Designing a minibinder for a putative transposon-related DNA-binding protein

Our target is a putative transposon-related DNA-binding protein from unclassified Caudoviricetes, or possibly one domain of it: MDIMLKRMLSLIPKKENGKYVHGAKKEFCEAIGAPTNIVSEWEGGKTKSYRNYLYVVSAKYNVSVEWLKGETDEKGIKKGPIPEDEADNMMNPDYLKLNAANRAAIDAAIAAFLASQKSED

We start from this 74-residue minibinder: NDDDDDEEEEKTLELINELADSLLSMMREARAAGGGDEALKNLVKSILRILYRSLSGKPRTNISAIAQVIFREQ

Computed backbone of the complex, before any changes:
């Protein structure tokens, strides 16, 4: 089992016999916005889609991305999670306050990303 | 709707994760160099803001989580 998946699944409460606590997989899936059967599919090797939840799991469970990737043994960070309304406020548009160079660089990066997304349609 | 739509969402999420890894790496390198990272920080915030407004569903949720991860270590 991949180290990232192993560490993600270690966040799900388990009984002493190693089985998941009743309802814990469902709660984990709901917390990260994943389908409720996805943990079983990951464990069966059906998909590697757990990689797409790296940042959501890191944010929701306050564990470092490096730990999830297997790059460090240090699991957590000192600070607690940022409330979602504060994160959404950080996403509010104050775009007009950027200087012209930063705006141009951002526009170019977004255009490249969206072009890559469209070509895969 | 159909399987092609689900596959495109997964590809979008993969691209978002690749972008996030790059942004996080740049932020950490700037902090490790001991230089001012304010311009880079503002650029990263602006990129995430534009993506958040342009995307919806799971991609948008991932952008919010990426912002939380990058900036919780301030």
């Amino acid at each position: 089992m991949d180290i990232m998946l192993k560490r993600m699944l270690s966040l799900i409460p388990k009984k002493e016999n190693g089985k998941y606590v009743h309802g814990a997989k469902k709660e984990f899936c709901e917390a990260i916005g994943a389908p409720t059967n996805i943990v079983s599919e990951w464990e069966g090797g059906k998909t590697k889609s757990y990689r797409n939840y790296l940042y959501v799991v890191s944010a929701k469970y306050n564990v470092s991305v490096e730990w999830l990737k297997g790059e460090t043994d240090e699991k957590g960070i000192k600070k607690g999670p940022i409330p979602e309304d504060e994160a959404d406020n950080m996403m509010n548009p104050d775009y007009l306050k950027l200087n012209a160079a930063n705006r141009a660089a951002i526009d170019a990066a977004i255009a490249a990303f969206l072009a890559s997304q469209k070509s895969e349609d | 709707n159909d399987d092609d739509d689900d596959e495109e969402e997964e590809k979008t999420l993969e691209l978002i994760n690749e972008l996030a890894d790059s942004l996080l790496s740049m932020m950490r390198e700037a902090r490790a160099a001991g230089g001012g990272d304010e311009a880079l920080k503002n650029l990263v915030k602006s990129i995430l803001r534009i993506l958040y407004r342009s995307l919806s569903g799971k991609p948008r949720t991932n952008i919010s989580a990426i912002a939380q991860v990058i900036f919780r270590e301030q």

All the structures and binding outcomes we discuss are computed, and none is measured.

Let's begin with the site. The binder's first and third helices meet around the target's Y55, near target residues N52, V56 and A59, while the target's E66 and K69 offer salt bridges. The second helix rests on the target's M90 and M91, close to its acidic E84 and D88, and reaches hydrophobic residues further along the chain.

Our first variant carries E14A and N17V: predicted binding improves over the starting design. Both sit in the first helix. Position 14 only grazes the target's N52, before and after. At 17, asparagine gives up a hydrogen bond to the target's R51 backbone, and valine settles against the target's N52 and Y55. A small nonpolar group may suit that aromatic neighbour, though we can't separate the two mutations. We keep both.

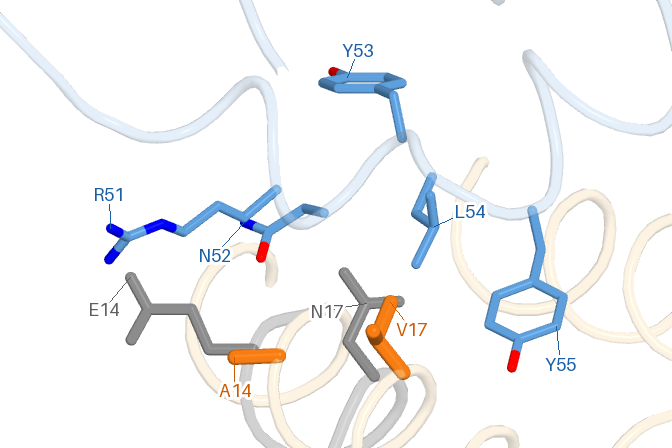
N17V and E14A beside target residues R51, N52 and Y55, with old side chains gray, new ones orange and target residues blue. Dashes in these pictures mark polar contacts in a single prediction; the text counts only contacts that most of the models share.

E8K with R28A is worth a look, because it is predicted to impair binding severely. In the first helix, E8 hardly reaches the target, whereas R28 forms a salt bridge with the target's E66. Alanine cannot supply that charge, which may explain the loss, but the variant has no reliable pose to inspect. We set it aside.

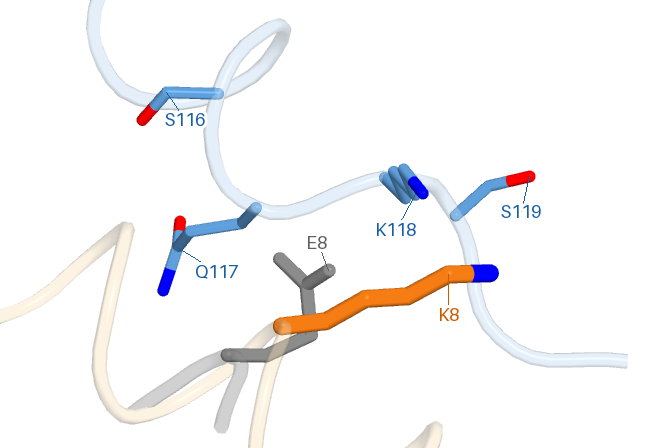
E8K, overlaid on the earlier pose, near the target's Q117 and K118.

Should the binder carry D21F, Y52S and L55Y, its affinity is expected to fall sharply. The binder's D21 hydrogen-bonds to the target's Y55 and pairs with its K69. The binder's Y52 leans on the target's M91, while its own loop residue L55 has no lasting contact. No dependable pose emerges, so we can only infer that losing the carboxylate, the ring at 52 or both is costly.

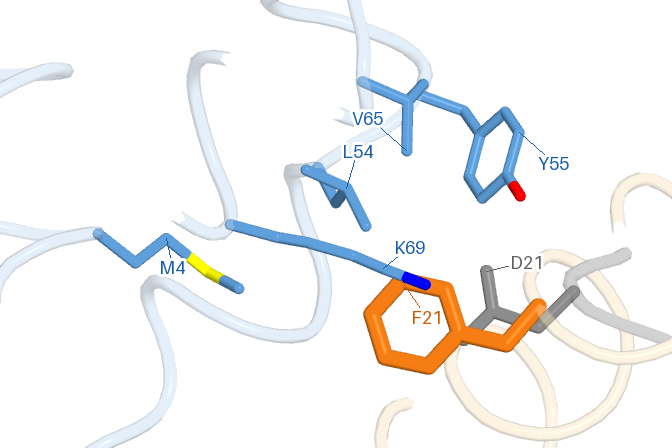
D21F, overlaid on the earlier pose, near the target's Y55 and K69.

Introduced into the binder, A20G and S64K give an improved predicted affinity. In the first helix, A20 rests against the target's Y55, and glycine makes a backbone hydrogen bond to it instead. In the third, serine only skims the target's acidic patch, but lysine forms salt bridges with E84 and D88 there and lies along the target's A87 and M91. A long chain with a positive tip plausibly suits that mixed surface. Both mutations join E14A and N17V in the best design so far.

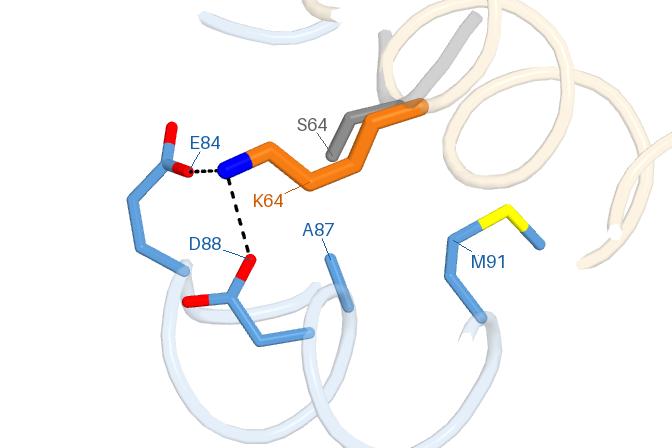
S64K with the target's E84, A87, D88 and M91.

Next, Y52E and T61F: predicted binding deteriorates greatly versus the best design so far. Glutamate at 52, in the second helix, still touches the target's M91 but brings a negative charge near its D88, probably causing repulsion. At 61, phenylalanine loses even threonine's faint contact with the target's V56, and the binder shifts.

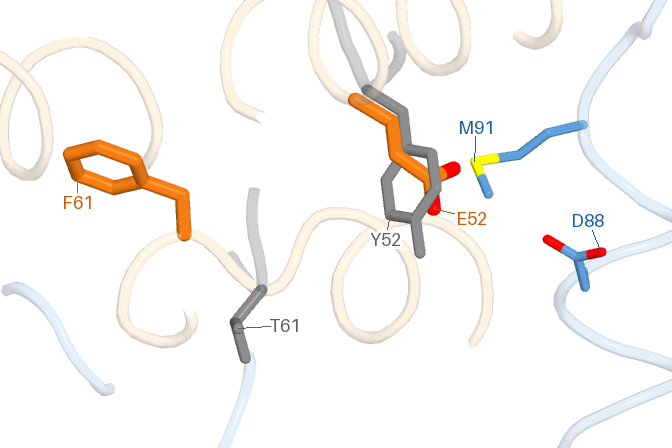
Y52E and T61F, shown with the target's D88 and M91.

The combination of R53K, I66R and F71P deserves attention, because it greatly weakens modelled binding. Beforehand, the binder's R53 hydrogen-bonds to the target's N92, and its I66 and F71 cover the target's Y55 and M90, respectively. The variant cannot be placed with confidence. A charge in a packed position and a proline that could disrupt the third helix are both reasonable suspects.

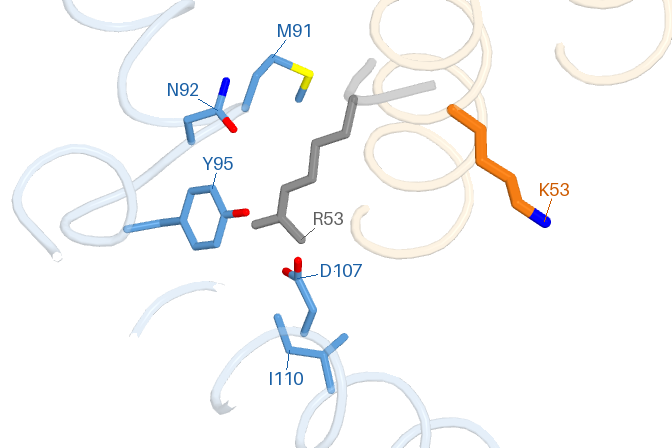
R53K, overlaid on the earlier pose, near the target's N92 and Y95.

Should the binder carry G20W and R28S, its predicted affinity drops steeply. G20 lies close enough to the target's Y55 for a backbone hydrogen bond, so tryptophan may simply not fit. Serine at 28 also removes the charge that pairs with the target's E66. Without a trustworthy pose, either explanation remains open.

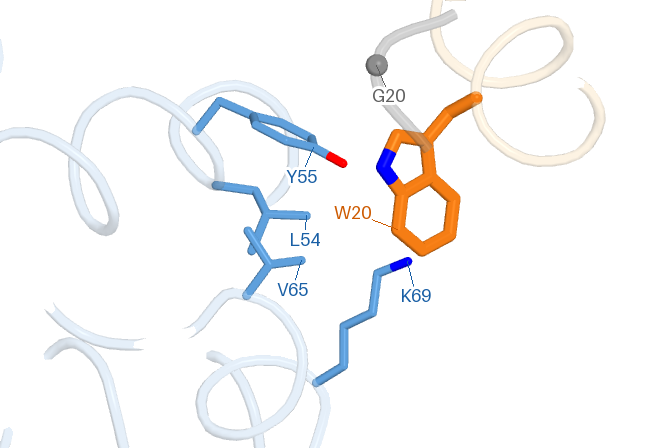
G20W, overlaid on the earlier pose, near the target's Y55 and V65.

Introduced together, Y52H, A65R and E73R leave the computed affinity badly compromised. The original side chains touch the target at M91, at Y55 and V56, and at I77, respectively. We get no convincing pose for their replacements. Histidine may cover the methionine less well, and arginine at 65 would put a charge against a largely nonpolar patch.

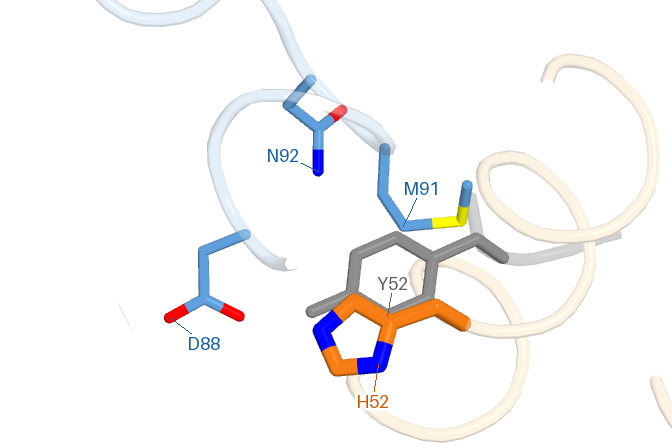
Y52H, overlaid on the earlier pose, near the target's D88, M91 and N92.

Now V17M, Y52M and Q68T: predicted binding falls far below the best design so far. Methionine at 17 keeps valine's partners, but at 52 it loses hold of the target's M91. In the third helix, Q68 spans the target's A59 and A87 and hydrogen-bonds to its I82 backbone, while the shorter threonine retains only A59. The binder moves, and its L48 and R49 also leave the target's M91, suggesting that coverage of this methionine matters.

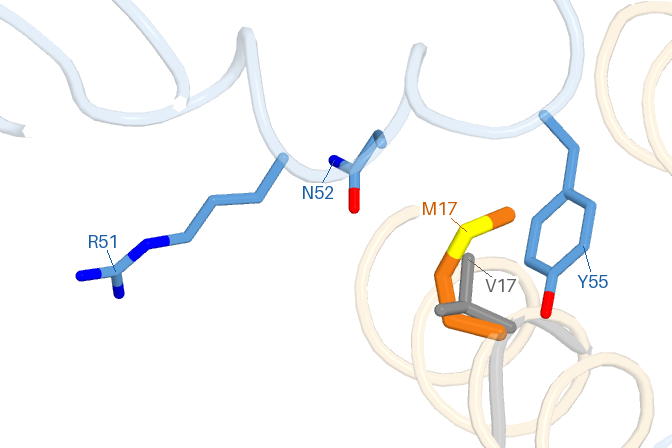
V17M beside the target's R51, N52 and Y55.

L13I with L48N is worth examining, because it is expected to impair binding heavily. Position 13 touches the target's N52 with either side chain. In the second helix, L48 lies against the target's M91, whereas asparagine finds no stable partner, and the pose changes. Losing nonpolar contact at that methionine is again a plausible cause.

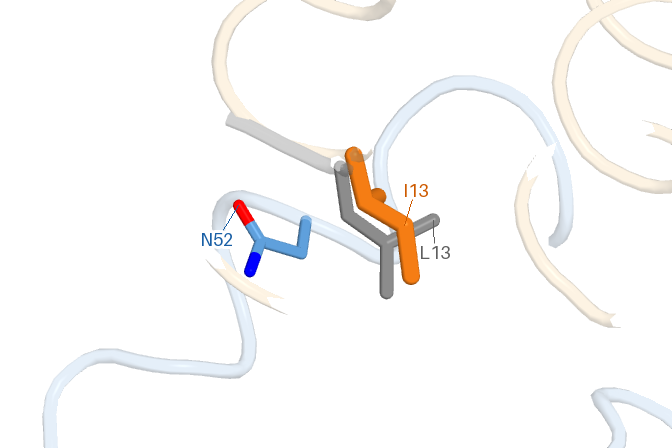
L13I beside the target's N52.

Should the binder carry V17N and G20A, its affinity is predicted to fall a long way. Both restore starting residues. Asparagine returns to the target's R51 backbone in place of valine's contacts with its N52 and Y55, and alanine trades glycine's hydrogen bond to that tyrosine for packing. Since the binder's A14 and K64 remain, we learn that V17, G20 or both contribute in their own right.

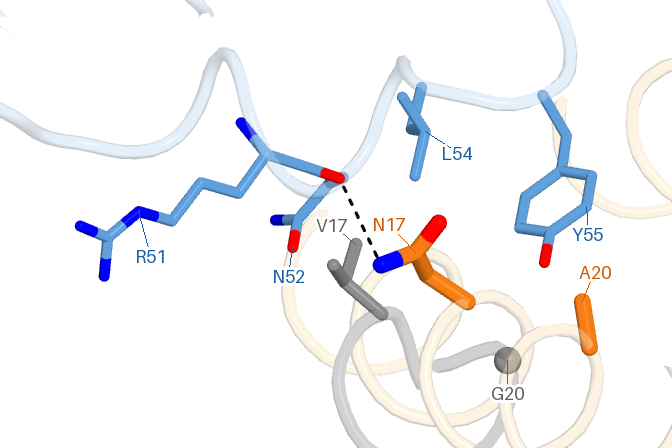
V17N and G20A with the target's R51, N52 and Y55.

Introduced into the binder, G20A and R72F give a lower predicted affinity. R72, late in the third helix, hydrogen-bonds to the target's S58 and N62 and to the backbone of its S58 and V63. Phenylalanine lies along the target's loop from K79 to I82 but cannot replace those bonds. The binder shifts, and glycine's bond to the target's Y55 goes too, so the cost may be shared.

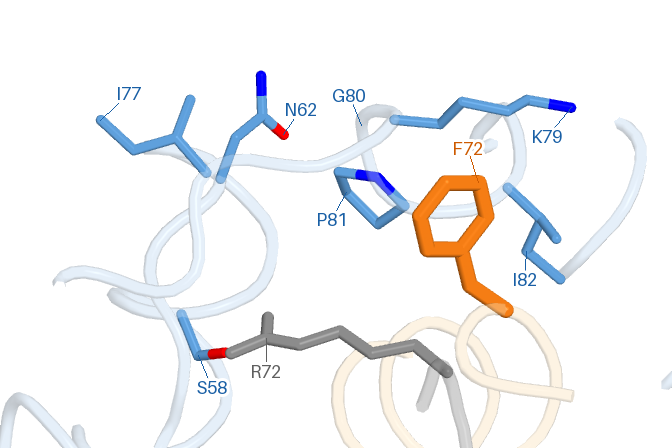
R72F among the target's S58, N62, K79 and I82.

Consider A14V, L24I and Q68L: computed binding deteriorates versus the best design so far. Position 14 stays marginal, and position 24 moves from the target's V65 to its Y55 as the pose changes. Leucine at 68 touches the target's A59, I82, E84 and A87 but gives up glutamine's hydrogen bond. The extra packing may be a poor exchange beside an acidic patch.

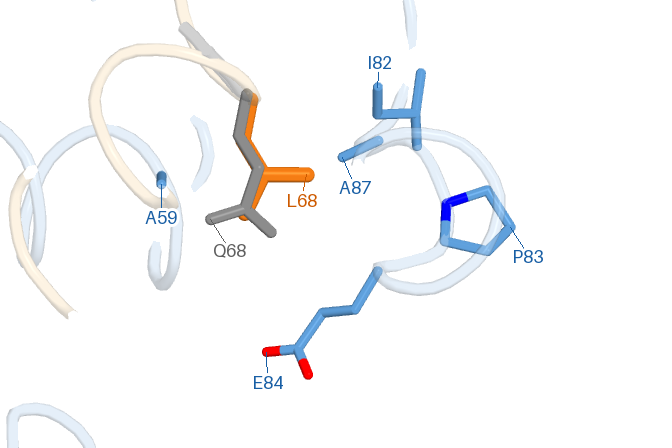
Q68L among the target's A59, I82, E84 and A87.

The variant with E29R, N62F and A65Y merits a look, because it leaves predicted binding about where it is. Position 29 has no persistent contact either way. Phenylalanine at 62 turns glancing contacts into packing against the target's N52, Y53 and V56. Tyrosine at 65 leaves the target's Y55, keeps its V56, and adds its A59 and a hydrogen bond to its K60. The contacts don't explain why this brings no gain, and we carry none of it forward.

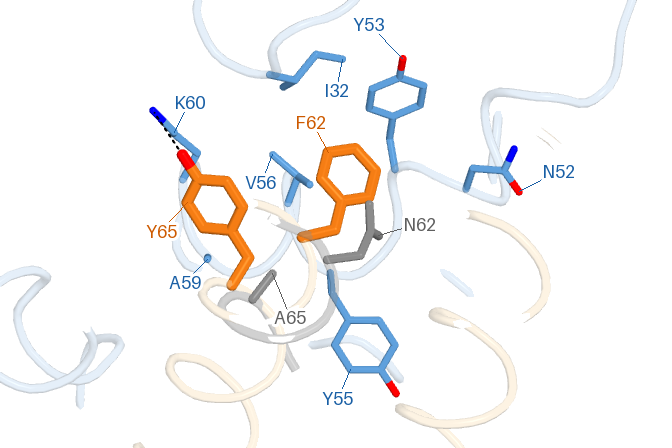
A65Y and N62F with the target's Y53, V56, A59 and K60.

Should the binder carry L13H and Q68L, its modelled affinity falls sharply. Histidine, like leucine, touches the target's N52. Leucine at 68 again keeps nonpolar contacts while losing the hydrogen bond to the target's I82 backbone. That loss recurs in each replacement of Q68, though the contacts alone don't account for the size of this drop.

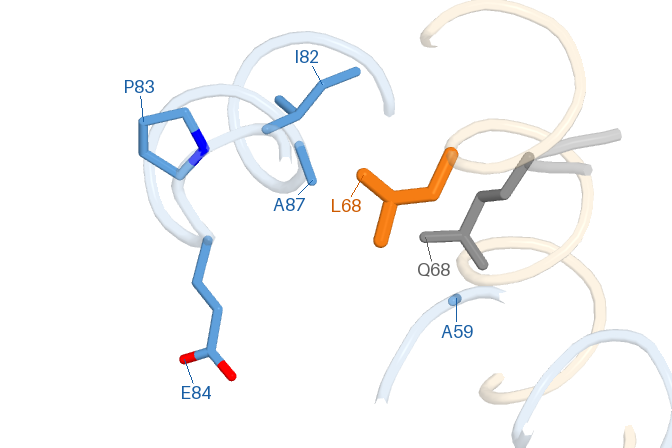
Q68L beside the target's A59, I82 and A87.

Introduced as a pair, K64R and A65L give a much poorer predicted affinity. Arginine keeps the salt bridges to the target's E84 and D88 but lacks lysine's packing on its A87 and M91. Leucine at 65 holds the target's V56 and loses its Y55. Matching the charges is apparently not enough when the surrounding fit changes.

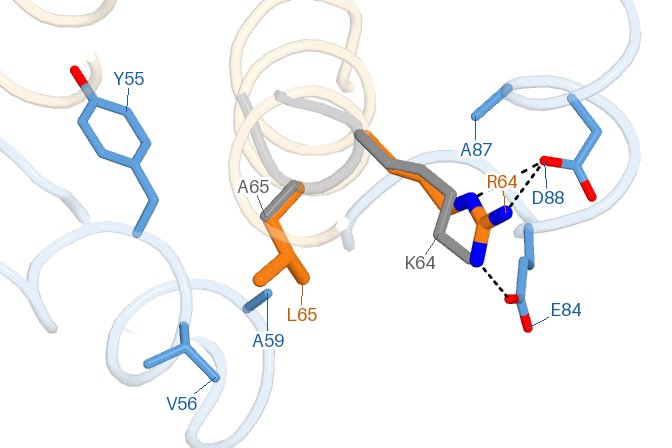
K64R and A65L with the target's Y55, V56, E84 and D88.

Take D21G, S46I and K64Y: predicted binding deteriorates severely versus the best design so far. Isoleucine at 46 reaches the target's D94, Y95, L98 and I106, where serine has no steady partner. However, glycine at 21 keeps only the backbone bond to the target's Y55 and loses the bridge to its K69. Tyrosine at 64 touches the target's E84 and bonds to its backbone, but forms no salt bridges. The binder shifts, and the new packing seems unable to repay the lost charge pairs.

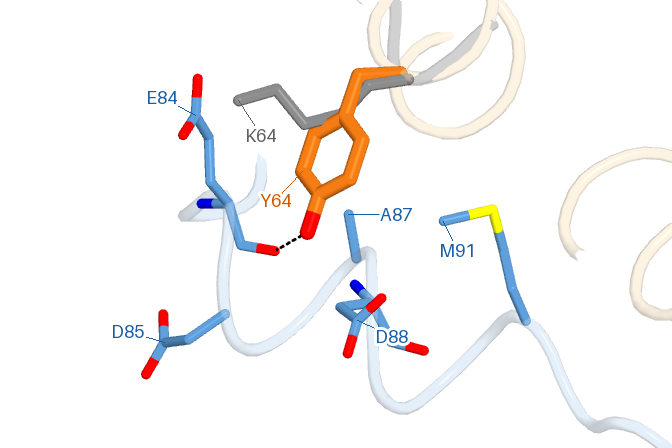
K64Y with the target's E84, A87, D88 and M91.

K58P, N62A and F71M are worth a look together, because they improve predicted binding. All lie in the third helix. Proline at 58 gives up a hydrogen bond to the target's Y53 and just brushes its G33, while position 62 remains peripheral. Methionine at 71 keeps phenylalanine's contact with the target's M90 and adds its I82 and E86. A flexible chain may follow this surface better than a rigid ring, although no single mutation can take the credit. We keep all three.

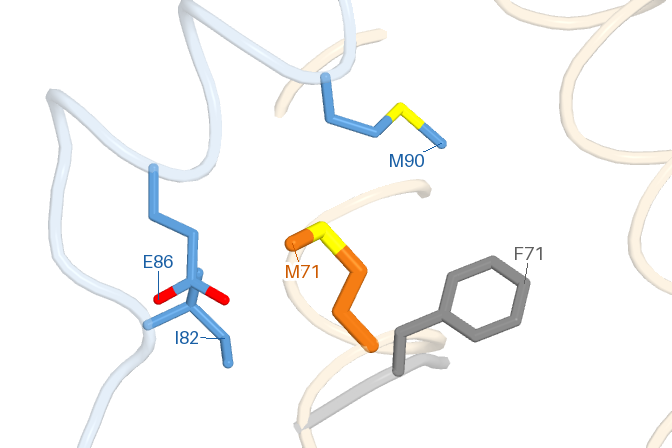
F71M beside the target's I82, E86 and M90.

Our best design overall carries E14A, N17V, A20G, K58P, N62A, S64K and F71M. It is predicted to bind far better than the starting design, with a confidently modelled interface.

Here is its sequence: NDDDDDEEEEKTLALIVELGDSLLSMMREARAAGGGDEALKNLVKSILRILYRSLSGPPRTAIKAIAQVIMREQ

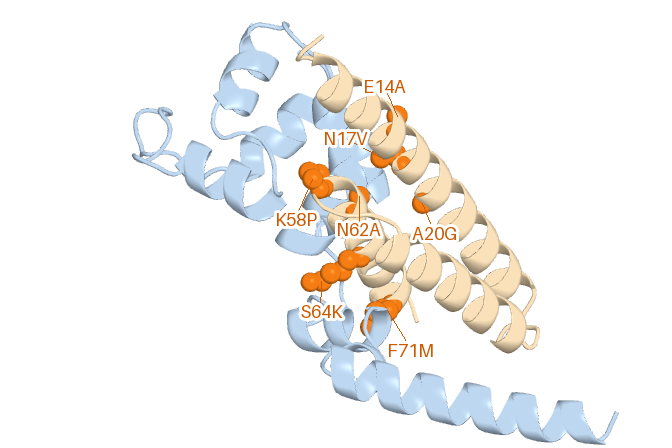
The final complex, with the target pale blue, the binder pale orange and side chains that differ from the start as orange spheres.

So what does this target want? Since the mutations come in groups, the lessons for single positions are inferences. Around the target's N52 and Y55, the predictions favor a compact first helix surface, with valine at 17 and glycine at 20, supported by the binder's nonpolar A65, I66 and V69. They favor complementary charges, pairing the binder's D21 with the target's K69, its R28 with the target's E66, and its K64 with the target's E84 and D88. Near the target's M90 and M91, they favor leucine at 48, tyrosine at 52 and methionine at 71. At binder positions 68 and 72, they favor glutamine and arginine, which can both pack and hydrogen-bond.

The predictions argue against removing those charge pairs, putting bulk at binder position 20, placing an acid near the target's D88, or exchanging the hydrogen bonds at 68 and 72 for hydrophobic contact. Simply touching more of this target does not reliably improve predicted binding.